# Stepwise substitutions in a minibinder for RecX

The target is the bacterial regulatory protein RecX.

Target sequence: MAREDELHRAKNYAFDLLVCRDYTARQMTRKLASKGFSIEAINTTIDALKRMGYIRDERYARNWVSSRLRNNPRGRSLLKAELLRRGIDKSTVDRVLDEIDESTEYQAALKAARAQVRKHYSKLNKVVARRRLYGFLTRRGFELELVKKVIDEVLEEEEE

Starting binder: DEEELREFFSDLSRSRLLAALKINYRQAMQEAPGSGGEAAKELAEKFKEMEKALREAPPSDAARAFLDNQALFQQERQ

Computed backbone of the complex, before any changes:
């Protein structure tokens, strides 16, 4: 099979995938490899997709973070792990996470804490609830100082 | 690079050029957060016009019609 024909097929397969969702460079590389394309065809295709703007790991990371904070809030350490696992380099991940301002992160943690208290901790005394919230928020990847402030606010609200 | 763009798209079928246009639209909509009305509406209308033009272009003109649109989508995302 001609080399140009292989490149044509790799390009077409990548477009079929991209119609449905975004991919990181590593994710697309894995898809092309699993389909049996040669290393040369994969590298050429990935390079072209990057130059044309169809694959941009920083865009992927920003969309991932925005979606997480809106739909299922996570703290910085968990978001970082998720993005690294998807093959985005550390400098890009750090740069994207640095774009999250403290107010946005606080509201995300507050949203998660309020939902957790309302659903699972509404009948607990405050000592027990504080301990449970601390574990919950730290497992979600939120930093200690932020967790303490969020817990104080949430449990003050529940006094009423 | 224009020559690289032309070379990349010149051998794609109409169906693949339509797929590329759909990718452009989806990615542009993701990058326009908080533009819930006018901007999203304008982008949807632009996509429909570009899609129609691509479907109706003679086969020999399909890649050129697409490339005119590709530059617009890339520029808007930068």
């Amino acid at each position: 099979m001609a080399r140009e024909d292989e490149l044509h097929r790799a390009k077409n397969y990548a477009f079929d995938l991209l119609v449905c969702r975004d991919y990181t460079a590593r994710q697309m590389t894995r898809k092309l490899a699993s389909k049996g394309f040669s290393i040369e065809a994969i590298n050429t295709t990935i390079d072209a997709l990057k130059r044309m703007g169809y694959i941009r790991d920083e865009r992927y990371a920003r969309n991932w973070v925005s979606s997480r904070l809106r739909n299922n809030p996570r703290g910085r350490s968990l978001l970082k792990a998720e993005l690294l696992r998807r093959g985005i380099d550390k400098s890009t991940v750090d740069r994207v996470l640095d774009e999250i301002d403290e107010s946005t992160e606080y509201q995300a943690a507050l949203k998660a804490a309020r939902a957790q208290v309302r659903k699972h901790y509404s009948k607990l005394n405050k000592v027990v609830a504080r301990r449970r919230l601390y574990g919950f928020l730290t497992r979600r990847g939120f930093e200690l100082e932020l967790v303490k402030k969020v817990i104080d606010e949430v449990l003050e609200e529940e006094e009423e | 690079d224009e020559e690289e763009l032309r070379e990349f798209f010149s051998d794609l079928s109409r169906s693949r050029l339509l797929a590329a246009l759909k990718i452009n639209y989806r990615q542009a909509m993701q990058e326009a957060p908080g533009s819930g009305g006018e901007a999203a509406k304008e982008l949807a209308e632009k996509f429909k016009e570009m899609e129609k033009a691509l479907r109706e272009a003679p086969p020999s003109d399909a890649a050129r019609a697409f490339l005119d649109n590709q530059a617009l989508f890339q520029q808007e995302r930068q």

Every structure and every verdict on binding here comes from computation, not from experiment.

## Step 1: Arg16Gln + Ala19Lys + Pro33Arg

In the binder's second helix, Arg16 hydrogen-bonds to target Asn12 and forms a salt bridge with target Asp16, Ala19 grazes target Val19, and Pro33 has no steady partner. Is this variant a downgrade from the starting design?

Prediction: No, an upgrade, and it becomes the running best. Gln16 hydrogen-bonds to the target's His8 and Asn12, while Lys19 takes over the Asp16 bridge and lies against Val19. That division of labor may outweigh a lost bridge from binder Glu31 to target Arg59 and the like-charge approach of Arg33 to target Arg70, though no substitution can be credited alone.

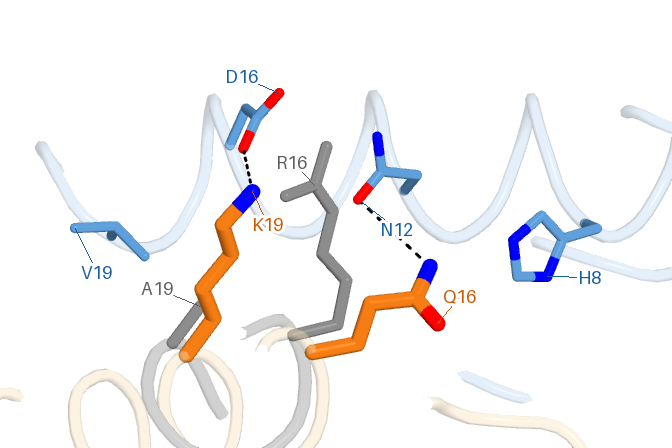
Arg16Gln and Ala19Lys with target His8, Asn12, Asp16 and Val19; in close-ups, old side chains are gray, new ones orange and target residues blue. These views use one predicted model apiece and draw its polar contacts as dashes; some don't hold up in repeat predictions, and the text doesn't count them.

## Step 2: Ile23Val

Binder Ile23, in the second helix, sits in a hydrophobic patch formed by the target's Phe15, Leu18, Val19 and Tyr54. Should Ile23Val be a priority when choosing binders to make?

Prediction: No particular reason; binding is about unchanged, and Ile23 stays. Valine loses Phe15 but holds the rest, so a smaller branched, nonpolar side chain seems adequate.

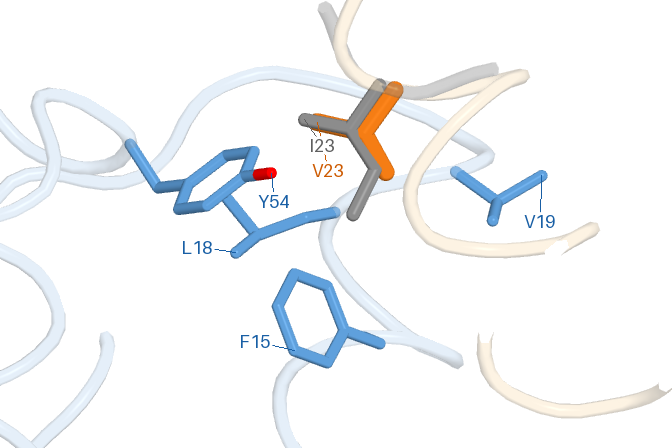
Ile23Val with target Phe15, Leu18, Val19 and Tyr54.

## Step 3: Ala20Gln

One helical turn earlier, binder Ala20 rests against target Phe15. Ala20Gln: keep or toss?

Prediction: Toss; binding worsens greatly. Glutamine still touches Phe15 and even hydrogen-bonds to target Tyr54, so the contacts alone do not explain the drop. A long polar side chain may crowd a spot suited to a methyl group.

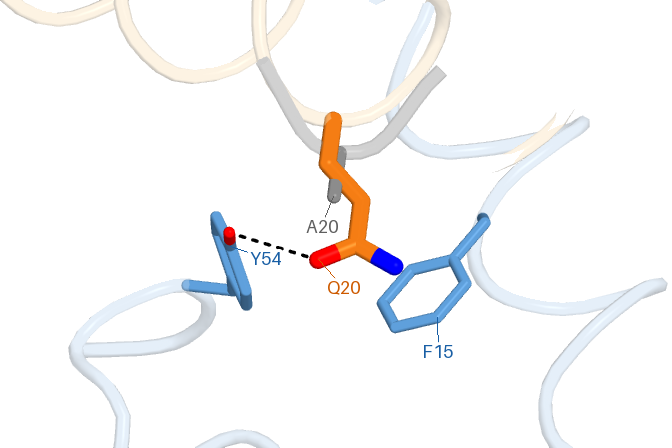
Ala20Gln with target Phe15 and Tyr54.

## Step 4: Ile23Gln

Binder Ile23 lies among the target's Phe15, Leu18, Val19 and Tyr54. Would Ile23Gln bind more weakly than the running best, or more strongly?

Prediction: Much more weakly, and the binder cannot be placed reliably on the target. Burying an amide among largely nonpolar side chains probably costs too much.

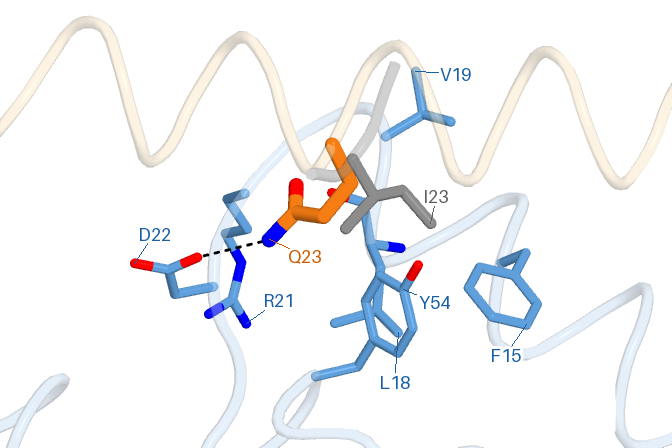
Ile23Gln with target Phe15, Leu18, Val19, Arg21, Asp22 and Tyr54.

## Step 5: Asp1Glu + Phe9Leu + Ile23Leu

Binder Asp1 has no steady contact, Phe9 in the first helix leans on target Tyr54, and Ile23 fills the hydrophobic patch. Should this variant be considered a downgrade?

Prediction: Yes, a large one, so it is dropped. Glu1 only brushes target Arg51, Leu9 trades Tyr54 for target Met52, and Leu23 misses target Val19. Binder Gln27 also loses its hydrogen bond to target Asp22. The missing aromatic ring or leucine's different branching could be responsible.

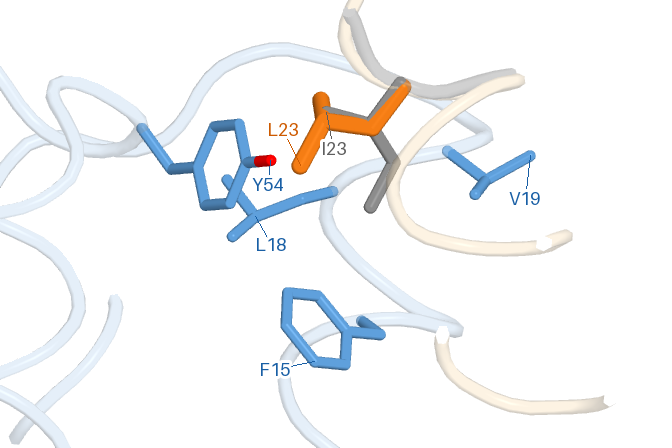
Ile23Leu with target Phe15, Leu18, Val19 and Tyr54.

## Step 6: Gln27Leu

Binder Gln27, in the second helix, hydrogen-bonds to the target's Asp22, Arg59 and Tyr54 backbone. Does Gln27Leu deserve priority?

Prediction: Not particularly; binding is about the same, and Gln27 stays. Leucine lies against Tyr54 and Arg59, while binder Arg26 loses its bonds to target Asp22 and the Val19 backbone. Nonpolar contact may make up for the lost polar ones.

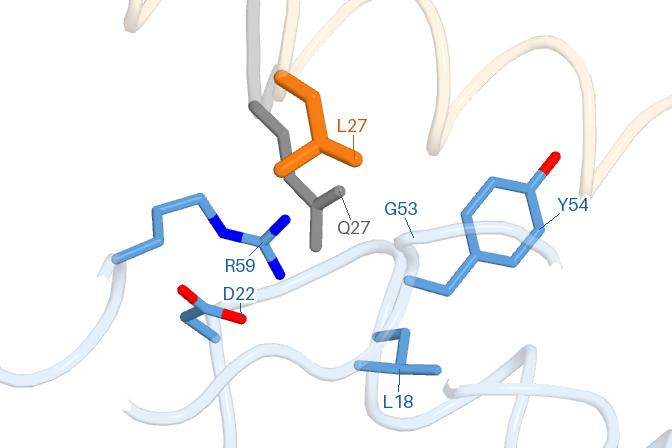
Gln27Leu with target Leu18, Asp22, Gly53, Tyr54 and Arg59.

## Step 7: Phe8Tyr + Gln16Arg + Glu31Val

Binder Phe8, in the first helix, nestles among target Lys11, Phe15, Ala48 and Met52, with a backbone hydrogen bond to Lys11. Gln16 bonds to target His8 and Asn12, and Glu31 skims target Arg59. Keep or toss this trio?

Prediction: Toss; binding is far worse. Tyr8 loses Phe15, Ala48 and the backbone bond, Arg16 regains its original contacts, and Val31 has no steady partner. A hydroxyl that fits the pocket poorly is a plausible cause, though it is not tested alone.

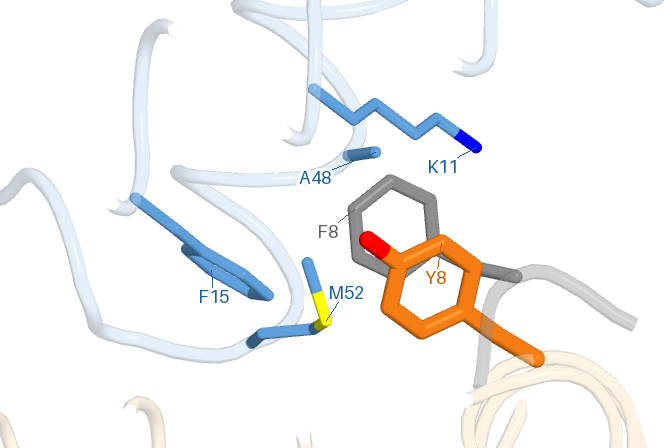
Phe8Tyr with target Lys11, Phe15, Ala48 and Met52.

## Step 8: Leu12Phe

In the loop between the binder's first two helices, Leu12 touches target Lys11 and Phe15. Would Leu12Phe bind more weakly or more strongly?

Prediction: More strongly, most likely, making it the running best. Phenylalanine keeps both partners, while binder Phe9 now reaches Phe15 and binder Asp11 hydrogen-bonds to target His8. The broad ring probably covers Phe15 better and settles the loop.

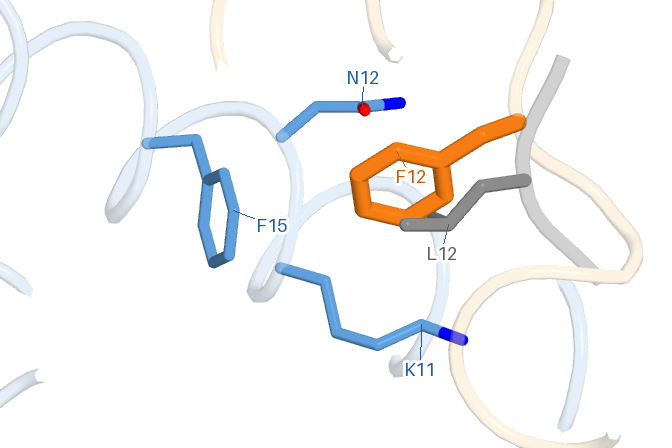
Leu12Phe with target Lys11, Asn12 and Phe15.

## Step 9: Gln70His

From the binder's fourth helix, Gln70 hydrogen-bonds to target Tyr54. Is Gln70His a downgrade from the running best?

Prediction: No, essentially a lateral move, and Gln70 stays. Histidine preserves the hydrogen bond, which suggests that either polar side chain can do the job.

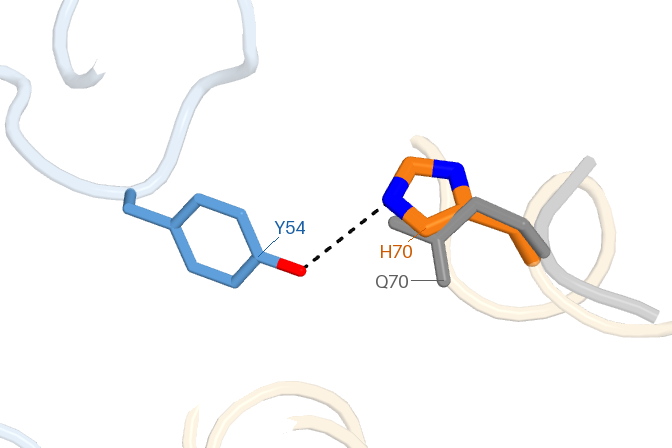
Gln70His with target Tyr54.

## Step 10: Phe8His + Phe12Arg + Gln16Glu

Binder Phe8 and Phe12 both contact target Lys11 and Phe15, and Gln16 hydrogen-bonds to target Asn12. Should this combination be prioritized?

Prediction: No; binding falls sharply, and no trustworthy arrangement of the complex emerges. Possible causes are the loss of hydrophobic cover on Phe15, and new charges placed near like ones: Arg12 by target Lys11, and Glu16 by target Asp16.

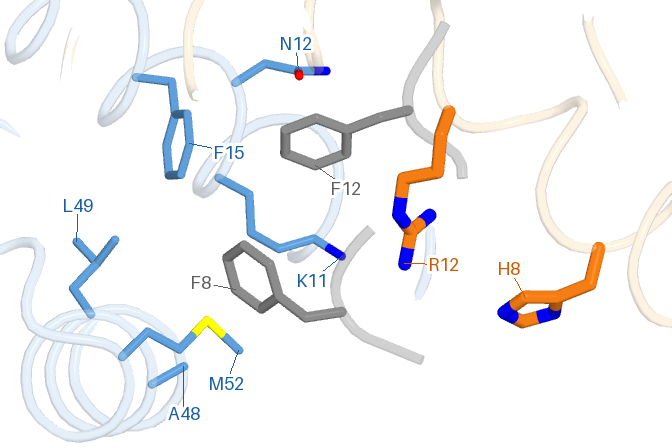
Phe8His and Phe12Arg, laid onto the earlier design's pose, with target Lys11, Asn12, Phe15, Ala48, Leu49 and Met52.

## Step 11: Asn24Ile + Gln74Asp + Arg77Ala

Binder Asn24, in the second helix, touches and hydrogen-bonds to target Tyr54. In the fourth helix, Gln74 grazes target Met52, and Arg77 skims the target from Met52 to Arg59. Keep or toss?

Prediction: Toss; binding worsens. Ile24 touches Tyr54 but cannot hydrogen-bond through its side chain, and Asp74 and Ala77 have no steady partners. Binder Gln30 also loses a bond to target Asp22. The missing Tyr54 bond is one likely cost.

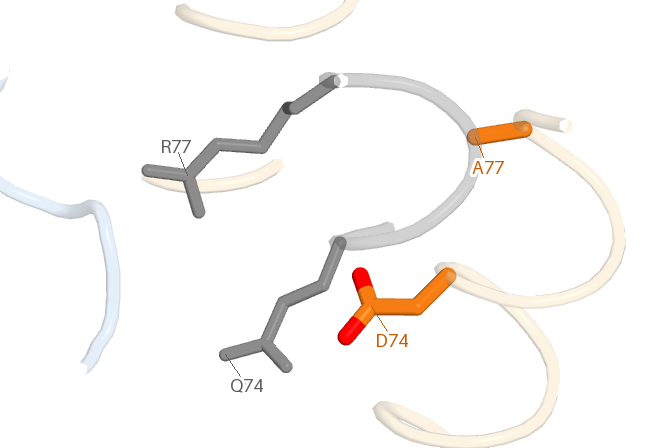
Arg77Ala and Gln74Asp, with the old binder laid onto the new pose and no target residue close enough to draw.

## Step 12: Asn24Ile + Gln74Met + Arg77Leu

The same binder positions change: Asn24, bonded to target Tyr54, and the lightly engaged Gln74 and Arg77. Is binding weaker or stronger with nonpolar side chains at each?

Prediction: Weaker, most likely, so the variant is set aside. Met74 just reaches target Met52, Leu77 finds no steady partner, and Ile24 again lacks the hydrogen bond. Asn24Ile is common to both declines, which casts suspicion on it without isolating it.

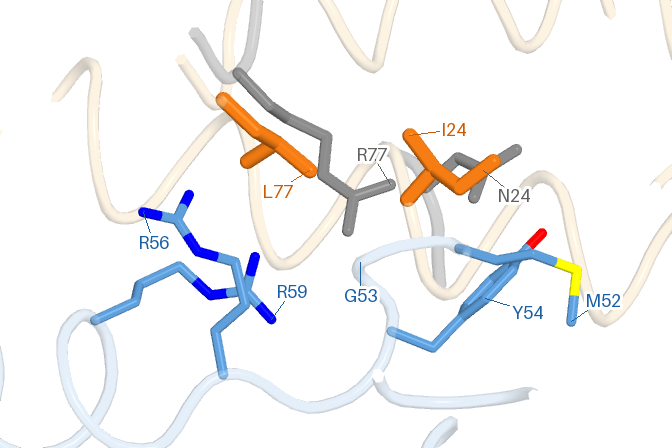
Arg77Leu and Asn24Ile with target Met52, Gly53, Tyr54, Arg56 and Arg59.

## Step 13: Ile23Gln

Binder Ile23 still contacts target Phe15, Leu18, Val19 and Tyr54, now in a design carrying Phe12. Is Ile23Gln a downgrade in this setting?

Prediction: Yes, a severe one, again with no dependable placement of the binder. The improved loop apparently cannot offset a polar group in the hydrophobic patch, and Ile23 stays.

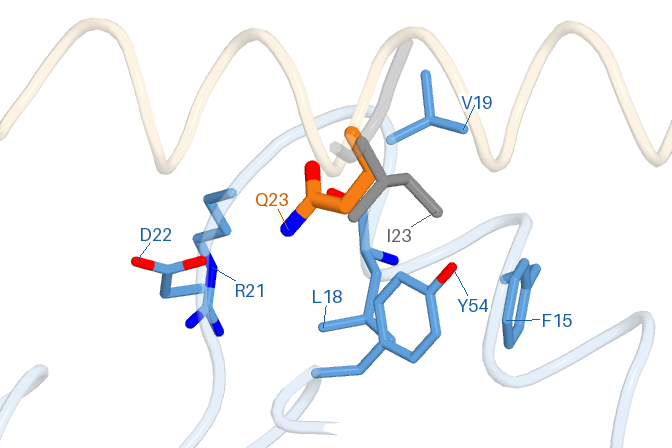
Ile23Gln, laid onto the earlier design's pose, with target Phe15, Leu18, Val19, Arg21, Asp22 and Tyr54.

## Step 14: Gln16Met + Glu31Gln + Phe66Met

Binder Gln16 hydrogen-bonds to target Asn12, while Glu31 and the fourth helix's Phe66 only brush target Arg59 and Tyr54, respectively. Is this variant worth making first?

Prediction: No particular reason; binding is about level, and the running best stands. Met16 lies against target His8 and Asn12, perhaps compensating for the lost bond, while Gln31 and Met66 remain peripheral.

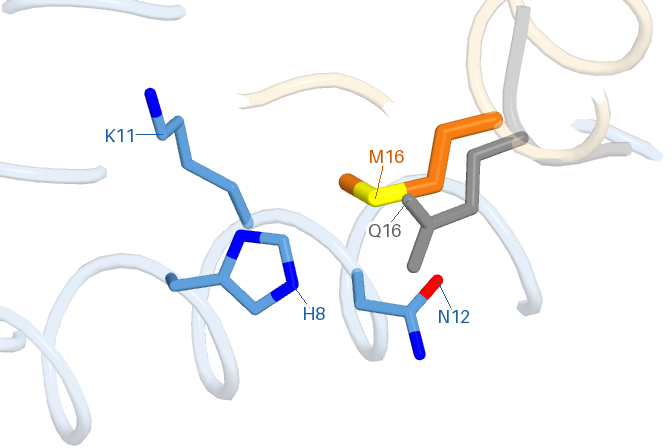
Gln16Met with target His8, Lys11 and Asn12.

## Step 15: Phe12Ile + Gln30Arg

Binder Phe12 covers target Lys11 and Phe15, and Gln30, in the second helix, hydrogen-bonds to target Asp22 and Asn63. Keep or toss this pair?

Prediction: Toss; binding is much worse, although Arg30 forms a salt bridge with Asp22 and still touches Asn63. Ile12 only grazes target His8 and Phe15, and binder Asp11 loses its His8 bond. This reverses a gain seen with Leu12Phe, pointing toward the loop without clearing Arg30.

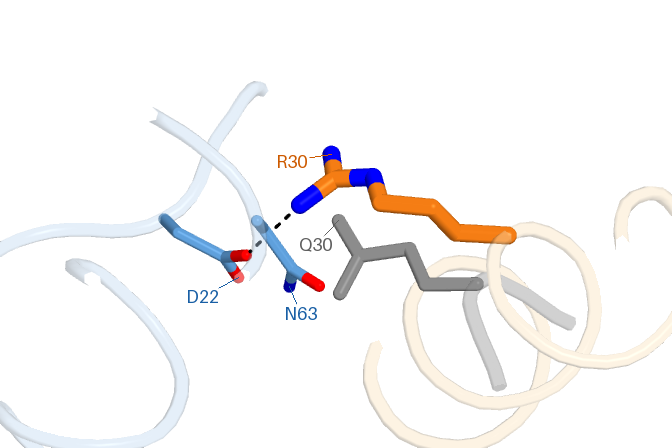
Gln30Arg with target Asp22 and Asn63.

## Step 16: Ile23Val + Glu31Ala

Binder Ile23 occupies the hydrophobic patch, and Glu31 makes only glancing contact with target Arg59. Would this pair bind more weakly or more strongly?

Prediction: More strongly, most likely, and it becomes the running best. Val23 touches target Phe15, Leu18, Val19 and Tyr54, while Ala31 has no steady contact. Binder Lys19 adds contact with target Phe15 and Asp16, and Asp11 gains a backbone hydrogen bond with target His8. Ile23Val alone was neutral in an earlier design, so the gain may depend on helix-friendly Ala31 or on Phe12.

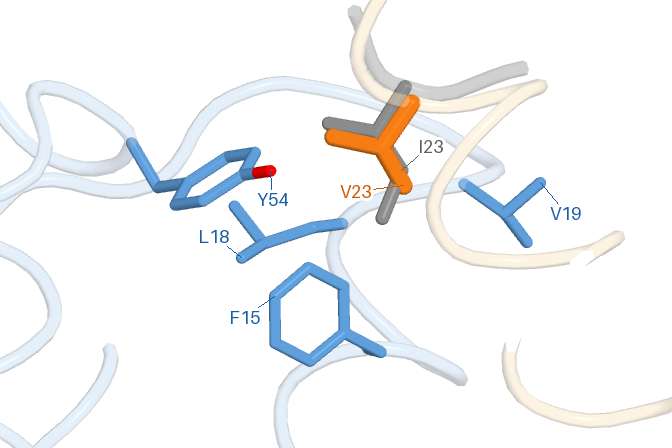
Ile23Val with target Phe15, Leu18, Val19 and Tyr54.

## Step 17: Ala20Gly + Gln27Lys + Gln30Lys

Binder Ala20 meets target Phe15, Gln27 hydrogen-bonds to target Asp22 and the Tyr54 backbone, and Gln30 bonds to target Asn63. Does this variant count as a downgrade?

Prediction: Yes, a large one, leaving the binder's position uncertain, so it is dropped. Glycine removes a methyl group and may loosen the helix, while the lysines could be repelled by target Arg59.

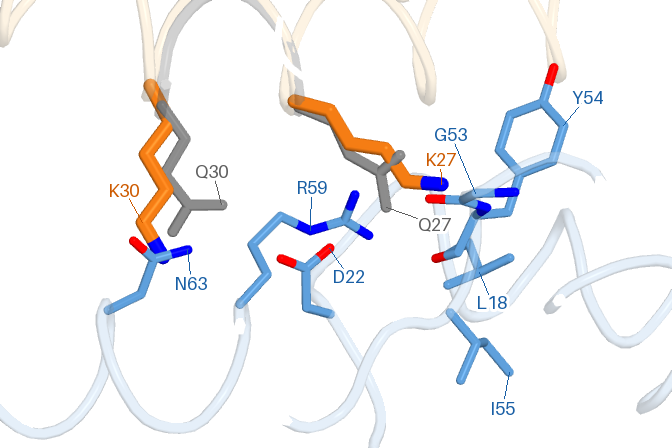
Gln27Lys and Gln30Lys, laid onto the earlier design's pose, with target Leu18, Asp22, Gly53, Tyr54, Ile55, Arg59 and Asn63.

## Step 18: Asp11Leu + Phe12Asp + Asn24Tyr

Binder Asp11 hydrogen-bonds to target His8 and forms a salt bridge with target Lys11. Phe12 rests on target Lys11 and Phe15, and Asn24 bonds to target Tyr54. Should this trio take priority?

Prediction: No; binding falls steeply. Neither Leu11 nor Asp12 holds a steady contact, and Tyr24 hardly reaches Tyr54. The loop probably needs its charge and its hydrophobic group where they were, though Tyr24 may share the blame.

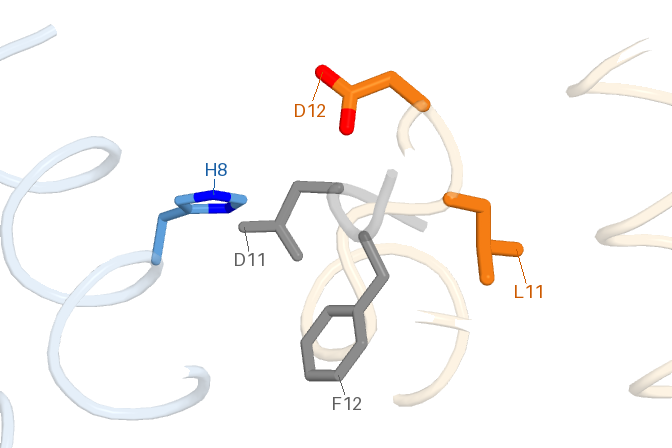
Asp11Leu and Phe12Asp, with the old binder laid onto the new pose, near target His8.

## Step 19: Arg77Ala

Binder Arg77 now hydrogen-bonds to the backbone of target Met52 and leans on target Tyr54. Arg77Ala: keep or toss?

Prediction: Either; binding is about the same, so Arg77 stays. Alanine gives up both contacts and only skims target Arg59. This edge of the interface seems to contribute little, which also makes Arg77Ala a less likely culprit in step 11.

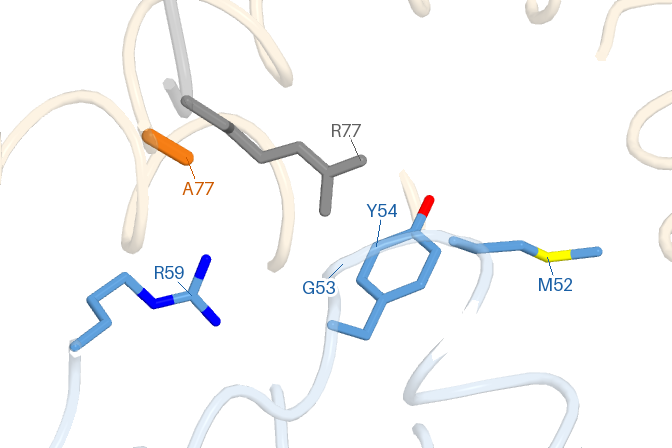
Arg77Ala with target Met52, Gly53, Tyr54 and Arg59.

## The final design

The best design overall comes from step 16 and carries Leu12Phe + Arg16Gln + Ala19Lys + Ile23Val + Glu31Ala + Pro33Arg. It is predicted to bind far better than the start, with a confidently modelled interface.

Final binder: DEEELREFFSDFSRSQLLKALKVNYRQAMQAARGSGGEAAKELAEKFKEMEKALREAPPSDAARAFLDNQALFQQERQ

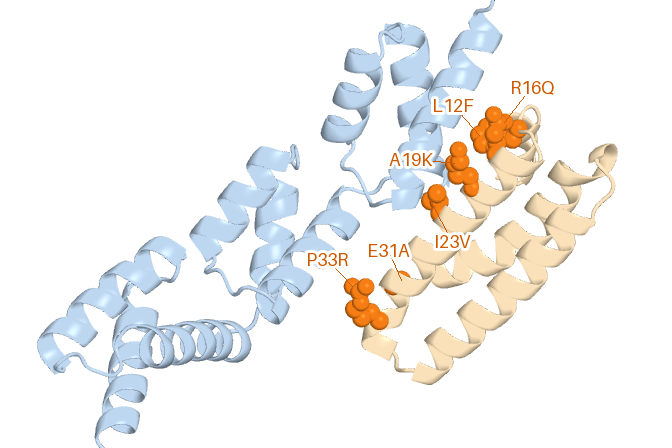
The whole final complex, with the target pale blue, the binder pale orange and side chains that differ from the start as orange spheres.

## What does RecX want from a binder?

The predictions favor close nonpolar cover of the target's Phe15, Leu18, Val19, Met52 and Tyr54. On the binder, that means phenylalanine at 8, 9 and 12, a small alanine at 20, and valine or isoleucine at 23. Support for Phe8 and Phe9 comes only from combined substitutions.

Around this core, the favored design matches polar partners: binder Asp11 with target His8 and Lys11, Lys19 with target Asp16, Arg26 with target Asp22 and the nearby backbone, Asn24 with target Tyr54, and Gln30 with target Asn63. Binder positions 16, 27, 31, 70 and 77 appear more forgiving.

The clearest thing to avoid is glutamine at binder position 20 or 23. Combinations that replace the phenylalanines or Asn24, or put positive charge at 30, also fare poorly in the predictions. An added hydrogen bond or salt bridge is not expected to rescue a design that disturbs the fit around target Phe15.